Interviewer: What are the two sequences? I have the target, a histidine phosphatase family protein from Aeromonadaceae, as: MLYIWRHPQPLDAAGLCLGRTDLAVDRRKLRRLAGRIQRFARRHRLPREIRVSPLRRAREVGRILERRGWHCRVEPGLVEADFGRWDGRPWREIELAEMDAWCADFAAHAPGGGESLTALFARVETWLAQLPAGPVLAVGHAGWIGV

And the starting 67-residue minibinder as: QDIELLSYNLDYDSGLFTFNFRYDGVLYEMIIDLYAADSWQIYRENSGRVRYIYDPDDDVHIVTIDR

Predicted structure:
Amino acid sequence: MLYIWRHPQPLDAAGLCLGRTDLAVDRRKLRRLAGRIQRFARRHRLPREIRVSPLRRAREVGRILERRGWHCRVEPGLVEADFGRWDGRPWREIELAEMDAWCADFAAHAPGGGESLTALFARVETWLAQLPAGPVLAVGHAGWIGV
Amino acid sequence: QDIELLSYNLDYDSGLFTFNFRYDGVLYEMIIDLYAADSWQIYRENSGRVRYIYDPDDDVHIVTIDR
């Protein structure tokens, strides 16, 4: 059973193509999520171990839990999609021709030269296949979770 | 297993780009919201060996993987 939370929303992220751009998150939001995870794990008698994406918006939740006695694992397989040259740019500034190129080869085209959807799906499947039996708790990303 | 794009819509007026695709017999929808803080999301139909339950009270995705 996988229990996965999405990281808190980063500051000033509206409309941006965020994959690997490592924006800061409000510390109060980080603490709120960490507390929510702790209460959930206590209520459901889950282990005090959390797996987090290496990006700040997820990793820092893990650091808070680690200071509270949890074991935190940083998992490269949980990282959000790599949008390459698109990363950090407003979606509205990405030209129609680039979007058309993605749609024309949707599975294999790497948006911004980053990571194709085929590559993202394969990475997520590999990570899931390696999970141990029993409950797993994680903090990840919106695109990753949807796969 | 191939990802197959079924349809898409790039609506610059509403600021919503939507992509409907299939992977491994499962339907997905990817949404890009040009103005939202959570600008891109992928939604999977809840079927087969992977089941999702979203718990809004705890803001957690509970994923059951049938091995």

Where do they meet?

Designer: The binder's first three strands lay mostly hydrophobic side chains against target helices carrying W91, M99, W102, C103, F106 and F121. Binder W40, on strand 4, nestles among target E80, A81, F83, W91 and G143. Strand 6 pairs with a target strand through backbone hydrogen bonds to L2 and I4. All structures and binding effects here are computed predictions, not measurements.

Interviewer: Trial 1 makes the binder substitutions L5F, D38Q and I65Y. What happens?

Designer: Predicted affinity is about unchanged, so the starting design remains the parent, the one new trials build on. Loop residue Q38 gives up the salt bridge to target R6, but binder D59 takes it over, perhaps compensating. F5 keeps target F106 and loses C103, while Y65 adds target A129.

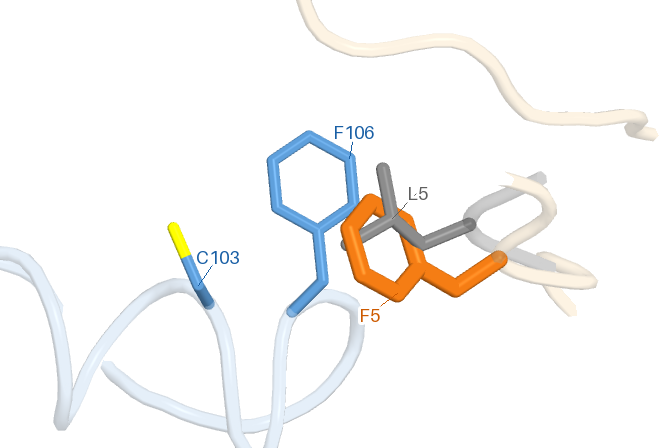
L5F beside target C103 and F106, with the old side chain gray, the new one orange and target residues blue. Dashes in these pictures mark polar contacts in a single prediction; a bond that most other predictions lack is treated as absent in the text.

Interviewer: What about L5E, F19G and Y23W?

Designer: They are disfavored by the calculation, and no reliable pose emerges. Binder L5 and F19 both cover target C103 and F106 in the parent. A charge and a missing side chain probably spoil that hydrophobic patch, though W23 also lacks the hydroxyl that bonds to target E125.

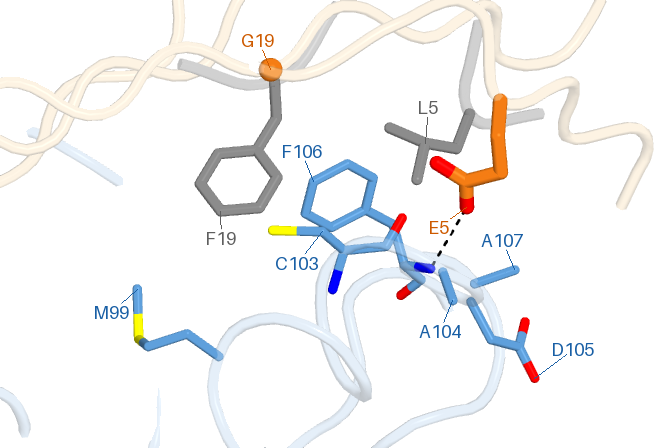
L5E and F19G near target M99, C103 and F106.

Interviewer: And A37L, W40Y and V60T?

Designer: The calculation finds little difference. Y40 retains most of tryptophan's neighbors, suggesting another aromatic ring can serve. L37 adds target A14, while T60 leaves target Y3, W5 and F40 for R36.

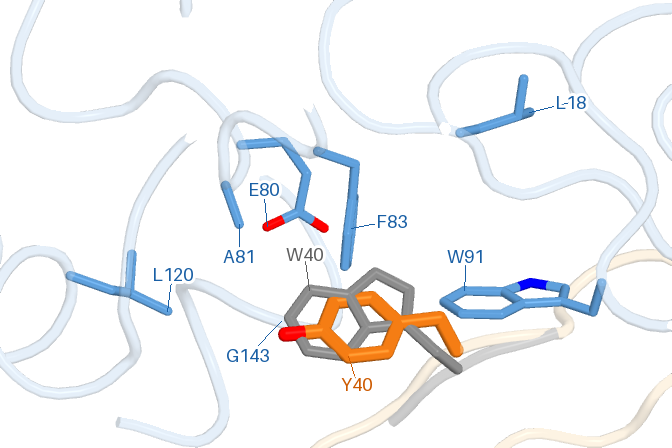
W40Y among target E80, F83, W91 and G143.

Interviewer: Trial 4 tries I32V, L34V and T64V.

Designer: The set is computed to be roughly neutral. V32 and V34 still reach target W91 despite being shorter, although V34 loses target R92. On strand 6, V64 settles against target M1 and Y3.

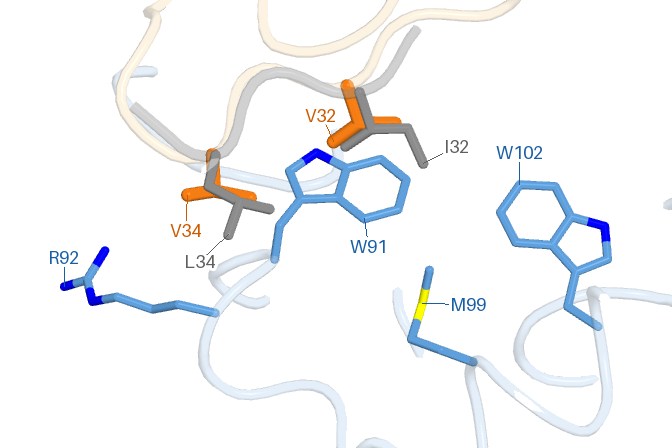
L34V and I32V near target W91, R92 and W102.

Interviewer: How do F17L, L34M and D58E fare?

Designer: Predicted affinity holds about level. L17 still meets target M99, M34 meets target W91 and R92, and E58 keeps the salt bridge to target R43. Each preserves its hydrophobic or acidic character, which may explain the tolerance.

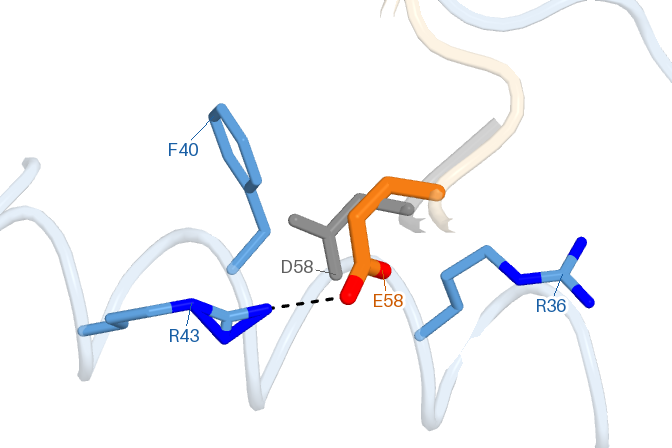
D58E beside target R36, F40 and R43.

Interviewer: What of Y8F, A37V and V63I?

Designer: The calculation has no clear preference. F8 touches target C103 without needing a hydroxyl, and V37 adds target A14. I63 keeps its pairing with target L2, a bond made by the backbone.

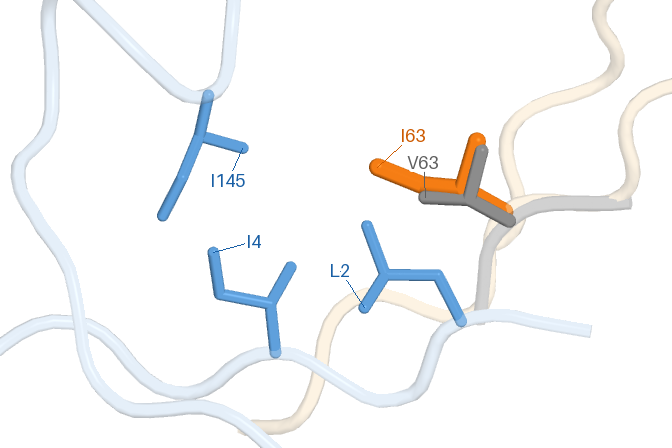
V63I beside target L2, I4 and I145.

Interviewer: Trial 7 combines Y8F with Y35F and A36V.

Designer: Predicted stability hardly moves. F8 stays on target C103. In the binder loop, position 35 only grazes target A14 and G15 with either ring, and V36 retains the backbone bond to G15.

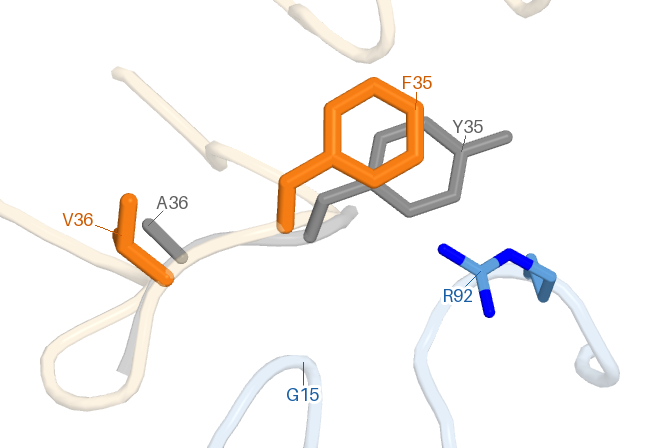
A36V and Y35F near target G15 and R92.

Interviewer: And L34N, Y35M and D58E?

Designer: They are computed to be about neutral. Polar N34 stays against target W91 and R92 and adds a hydrogen bond to the R92 backbone, without an evident net benefit. M35 remains peripheral, and E58 again pairs with target R43.

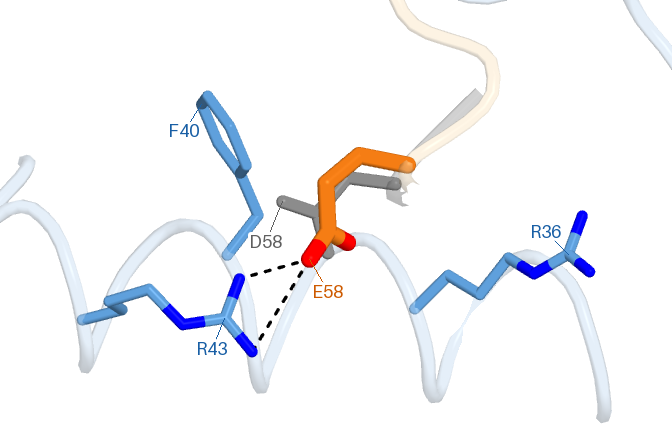
D58E with target R36, F40 and R43.

Interviewer: What comes of I3K, F21E and D38A?

Designer: Predicted affinity decreases sharply, with no dependable pose. In the parent, binder I3 and F21 both lie against target F106 and F121. Burying charges there is probably costly, but A38 also cannot form the salt bridge to target R6, so the blame cannot be assigned.

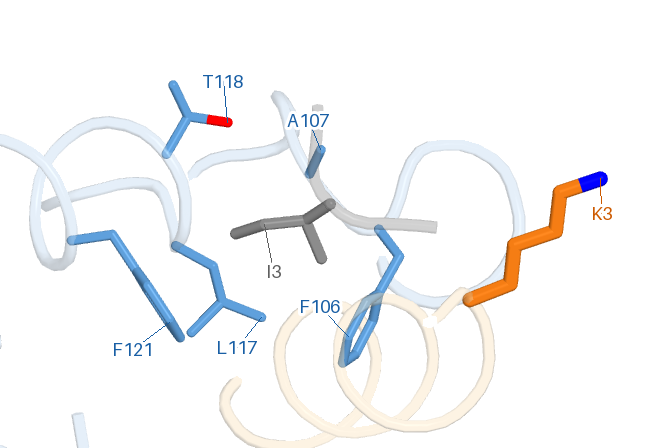
I3K, laid onto the parent's pose, near target F106, L117 and F121.

Interviewer: Trial 10 brings I32V, L34H and I62V.

Designer: Computed binding is essentially unchanged, and the starting design is still the parent. All three keep their target partners. Position 34 has now accepted valine, methionine, asparagine and histidine beside target W91, so it seems permissive.

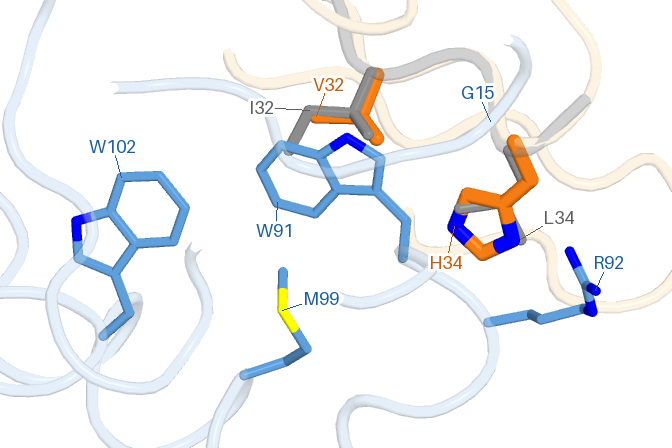
L34H and I32V near target W91, R92 and M99.

Interviewer: What do L5Y, W40N and I42N do?

Designer: They are predicted to destabilize the complex greatly, and the binder's placement becomes uncertain. In the parent, W40 fills the pocket by target F83 and W91, and I42 rests on target G146. Two small polar asparagines would probably leave that surface poorly covered by strand 4. Y5 may contribute as well, since it brings a hydroxyl to the patch at target C103 and F106.

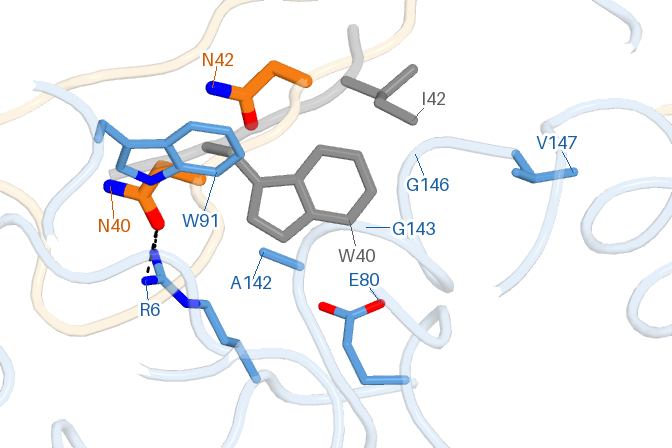
W40N and I42N near target E80, W91, G143 and G146.

Interviewer: What about F19W, F21M and H61T?

Designer: They are favored by the calculation, and this becomes the parent. On strand 2, the larger W19 adds target W102 to C103 and F106, while M21 keeps target F106 but loses F121. T61 preserves the backbone bond to target I4 and now also rests against that residue. Broader aromatic packing and threonine's preference for strands could both help, but neither is tested alone.

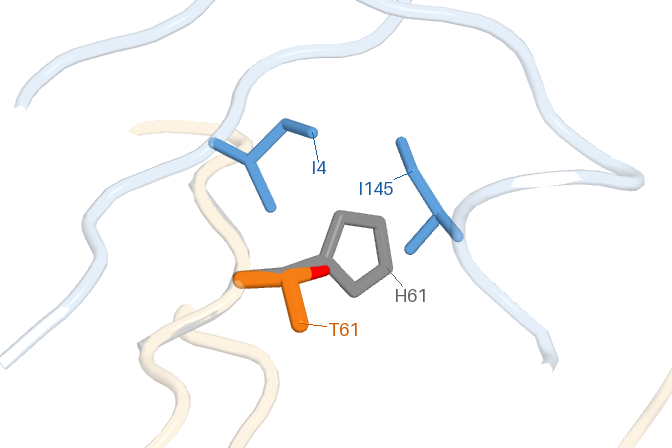
H61T beside target I4 and I145.

Interviewer: Trial 13 adds L10R, I42L and D58R to that parent.

Designer: Predicted affinity decreases. R10, on strand 1, gains a salt bridge to target D100, and L42 extends its reach to target F121 and V147. But loop residue R58 replaces the salt bridge to target R43 with two positive charges close together. That repulsion may outweigh the new contacts, and binder Y12 and M30 each lose some packing too.

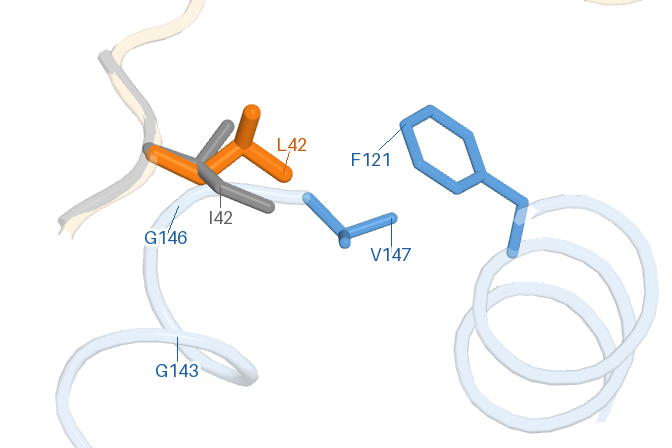
I42L near target F121, G146 and V147.

Interviewer: How do M30I, D38T and I65L turn out?

Designer: The combination is computed to be unfavorable. On strand 3, branched I30 misses target W102, which the longer methionine reaches. T38 trades the salt bridge to target R6 for contacts with target A13 and L18, and the surrounding binder loop rearranges its hydrogen bonds. L65 stays on target L128, so the other two substitutions are likelier causes.

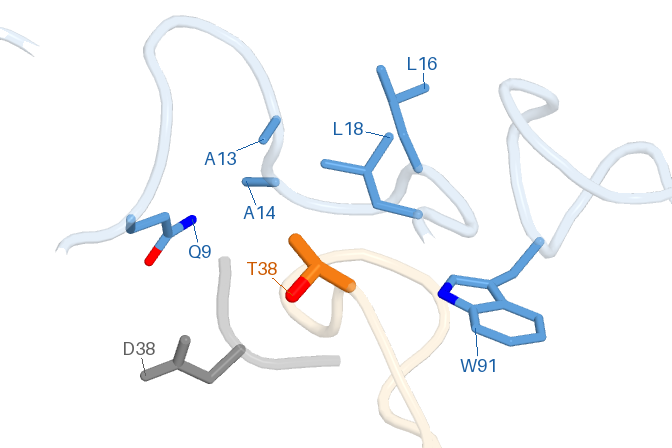
D38T near target A13, L16 and L18, with the parent laid onto the new pose.

Interviewer: And I3L, F17I and I42H?

Designer: These are disfavored by the calculation. L3 loses target F106, I17 moves from target M99 to C103, and the more polar H42 stays on target G146. Binder L5 also slips off target F106, and binder M30 off target W102. The hydrophobic face may depend on side-chain shape as well as greasiness, though the histidine could share the cost.

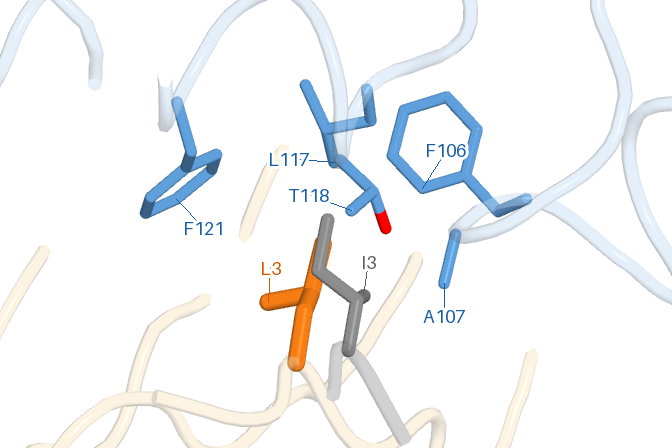
I3L near target F106, A107, L117 and F121.

Interviewer: Trial 16 makes S14R, Y28R and Y52K.

Designer: Predicted affinity increases greatly, and all three are carried into the new parent. R28, on strand 3, still lies against target F121 and now hydrogen-bonds to the backbone of target V147. On strand 5, where the previous parent's tyrosine only brushes the target, K52 bonds to the backbone of I145 and V147. Binder R44 joins in at V147. These target residues lie at the end of a helix, where exposed carbonyl oxygens plausibly suit long, positively charged donors. R14 makes no lasting contact, so the contacts suggest no role for it.

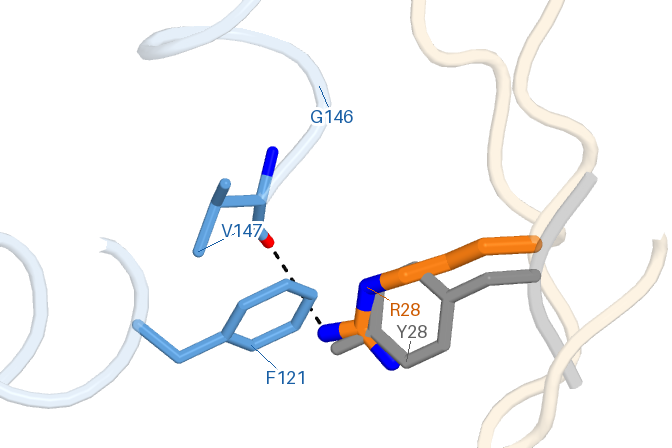
Y28R beside target F121, G146 and V147.

Interviewer: What follows from D38G, R49E and I62V?

Designer: They are computed to be strongly unfavorable. G38 loses the salt bridge to target R6, E49 no longer approaches the acidic target E125, and V62 shifts from target M1 and Y3 to W5. The bonds from binder R44 to target V147 and from binder K52 to target I145 disappear too. I62V is tolerated in trial 10, so a looser loop or the charge reversal seems the likelier source, although the parent differs here.

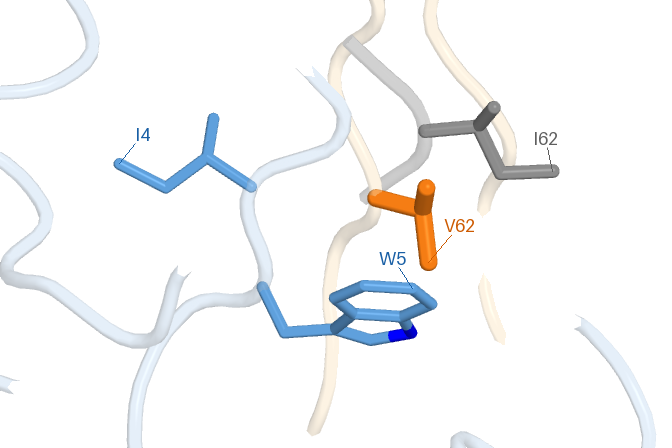
I62V near target I4 and W5, with the parent laid onto the new pose.

Interviewer: What about L10F, I32P and K52R?

Designer: Predicted affinity decreases steeply, and there is no trustworthy pose to inspect. In the parent, I32 sits in strand 3 against target W91 and W102. Valine is tolerated there in earlier trials, but proline lacks a backbone NH and probably distorts the sheet. The bulkier F10 near target C103 and R52 near target I145 and V147 cannot be judged separately.

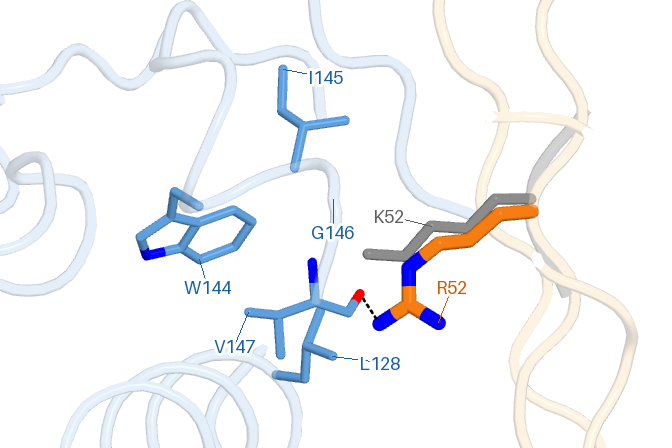
K52R near target L128, I145 and V147.

Interviewer: And R28Y, T61L and I62E?

Designer: They are predicted to destabilize the complex substantially. L61 pairs with the backbone of target R6 instead of I4, and E62 moves from target M1 and Y3 to W5 and F40, suggesting that strand 6 slips by two residues. The restored Y28 keeps target F121 but loses the bond to V147, and binder R44 and K52 each lose a bond nearby. Either disturbance could account for the drop.

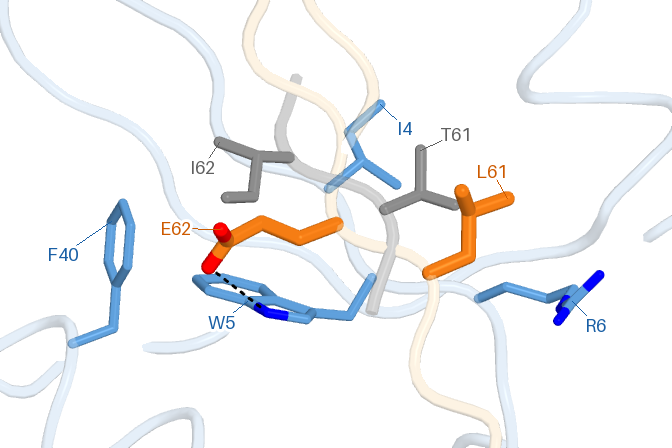
T61L and I62E near target I4, W5, R6 and F40, with the parent laid onto the new pose.

Interviewer: Which design comes out best overall?

Designer: The one from trial 16, with predicted affinity far above the start and a confidently modelled interface. It carries S14R, F19W, F21M, Y28R, Y52K and H61T, and its sequence is: QDIELLSYNLDYDRGLFTWNMRYDGVLREMIIDLYAADSWQIYRENSGRVRKIYDPDDDVTIVTIDR

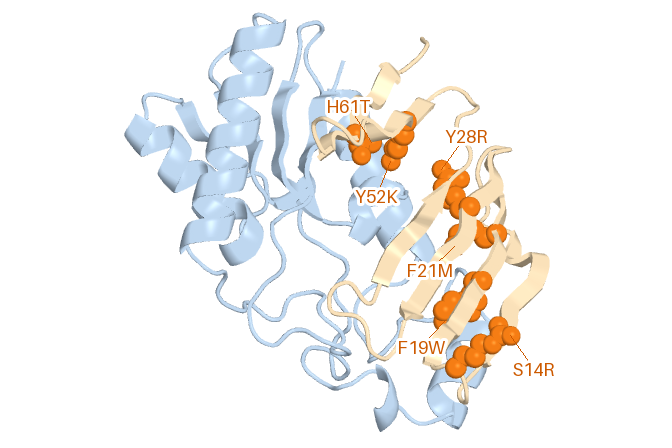
The whole final complex, with the target pale blue, the binder pale orange and side chains that differ from the start as orange spheres.

Interviewer: So what does this target want from a binder?

Designer: The predictions favor a closely fitted hydrophobic face, with binder I3, L5, W19, M21, M30 and I32 covering the target helices around W91, W102, F106 and F121, and an aromatic ring at binder position 40. They favor strand 6 held in register, with binder T61 and V63 paired to target I4 and L2. They also favor positively charged donors, binder R28, R44 and K52, facing the target backbone at I145 and V147. Acidic residues at binder positions 38 and 58 complement target R6 and R43, while binder positions 34 to 37 accept some variety.

The designs they disfavor put charges or glycine into the hydrophobic face, asparagines at binder positions 40 and 42, proline in strand 3, glutamate at position 62, or a positive charge beside target R43. Since every trial changes three residues together, each of these preferences is an inference.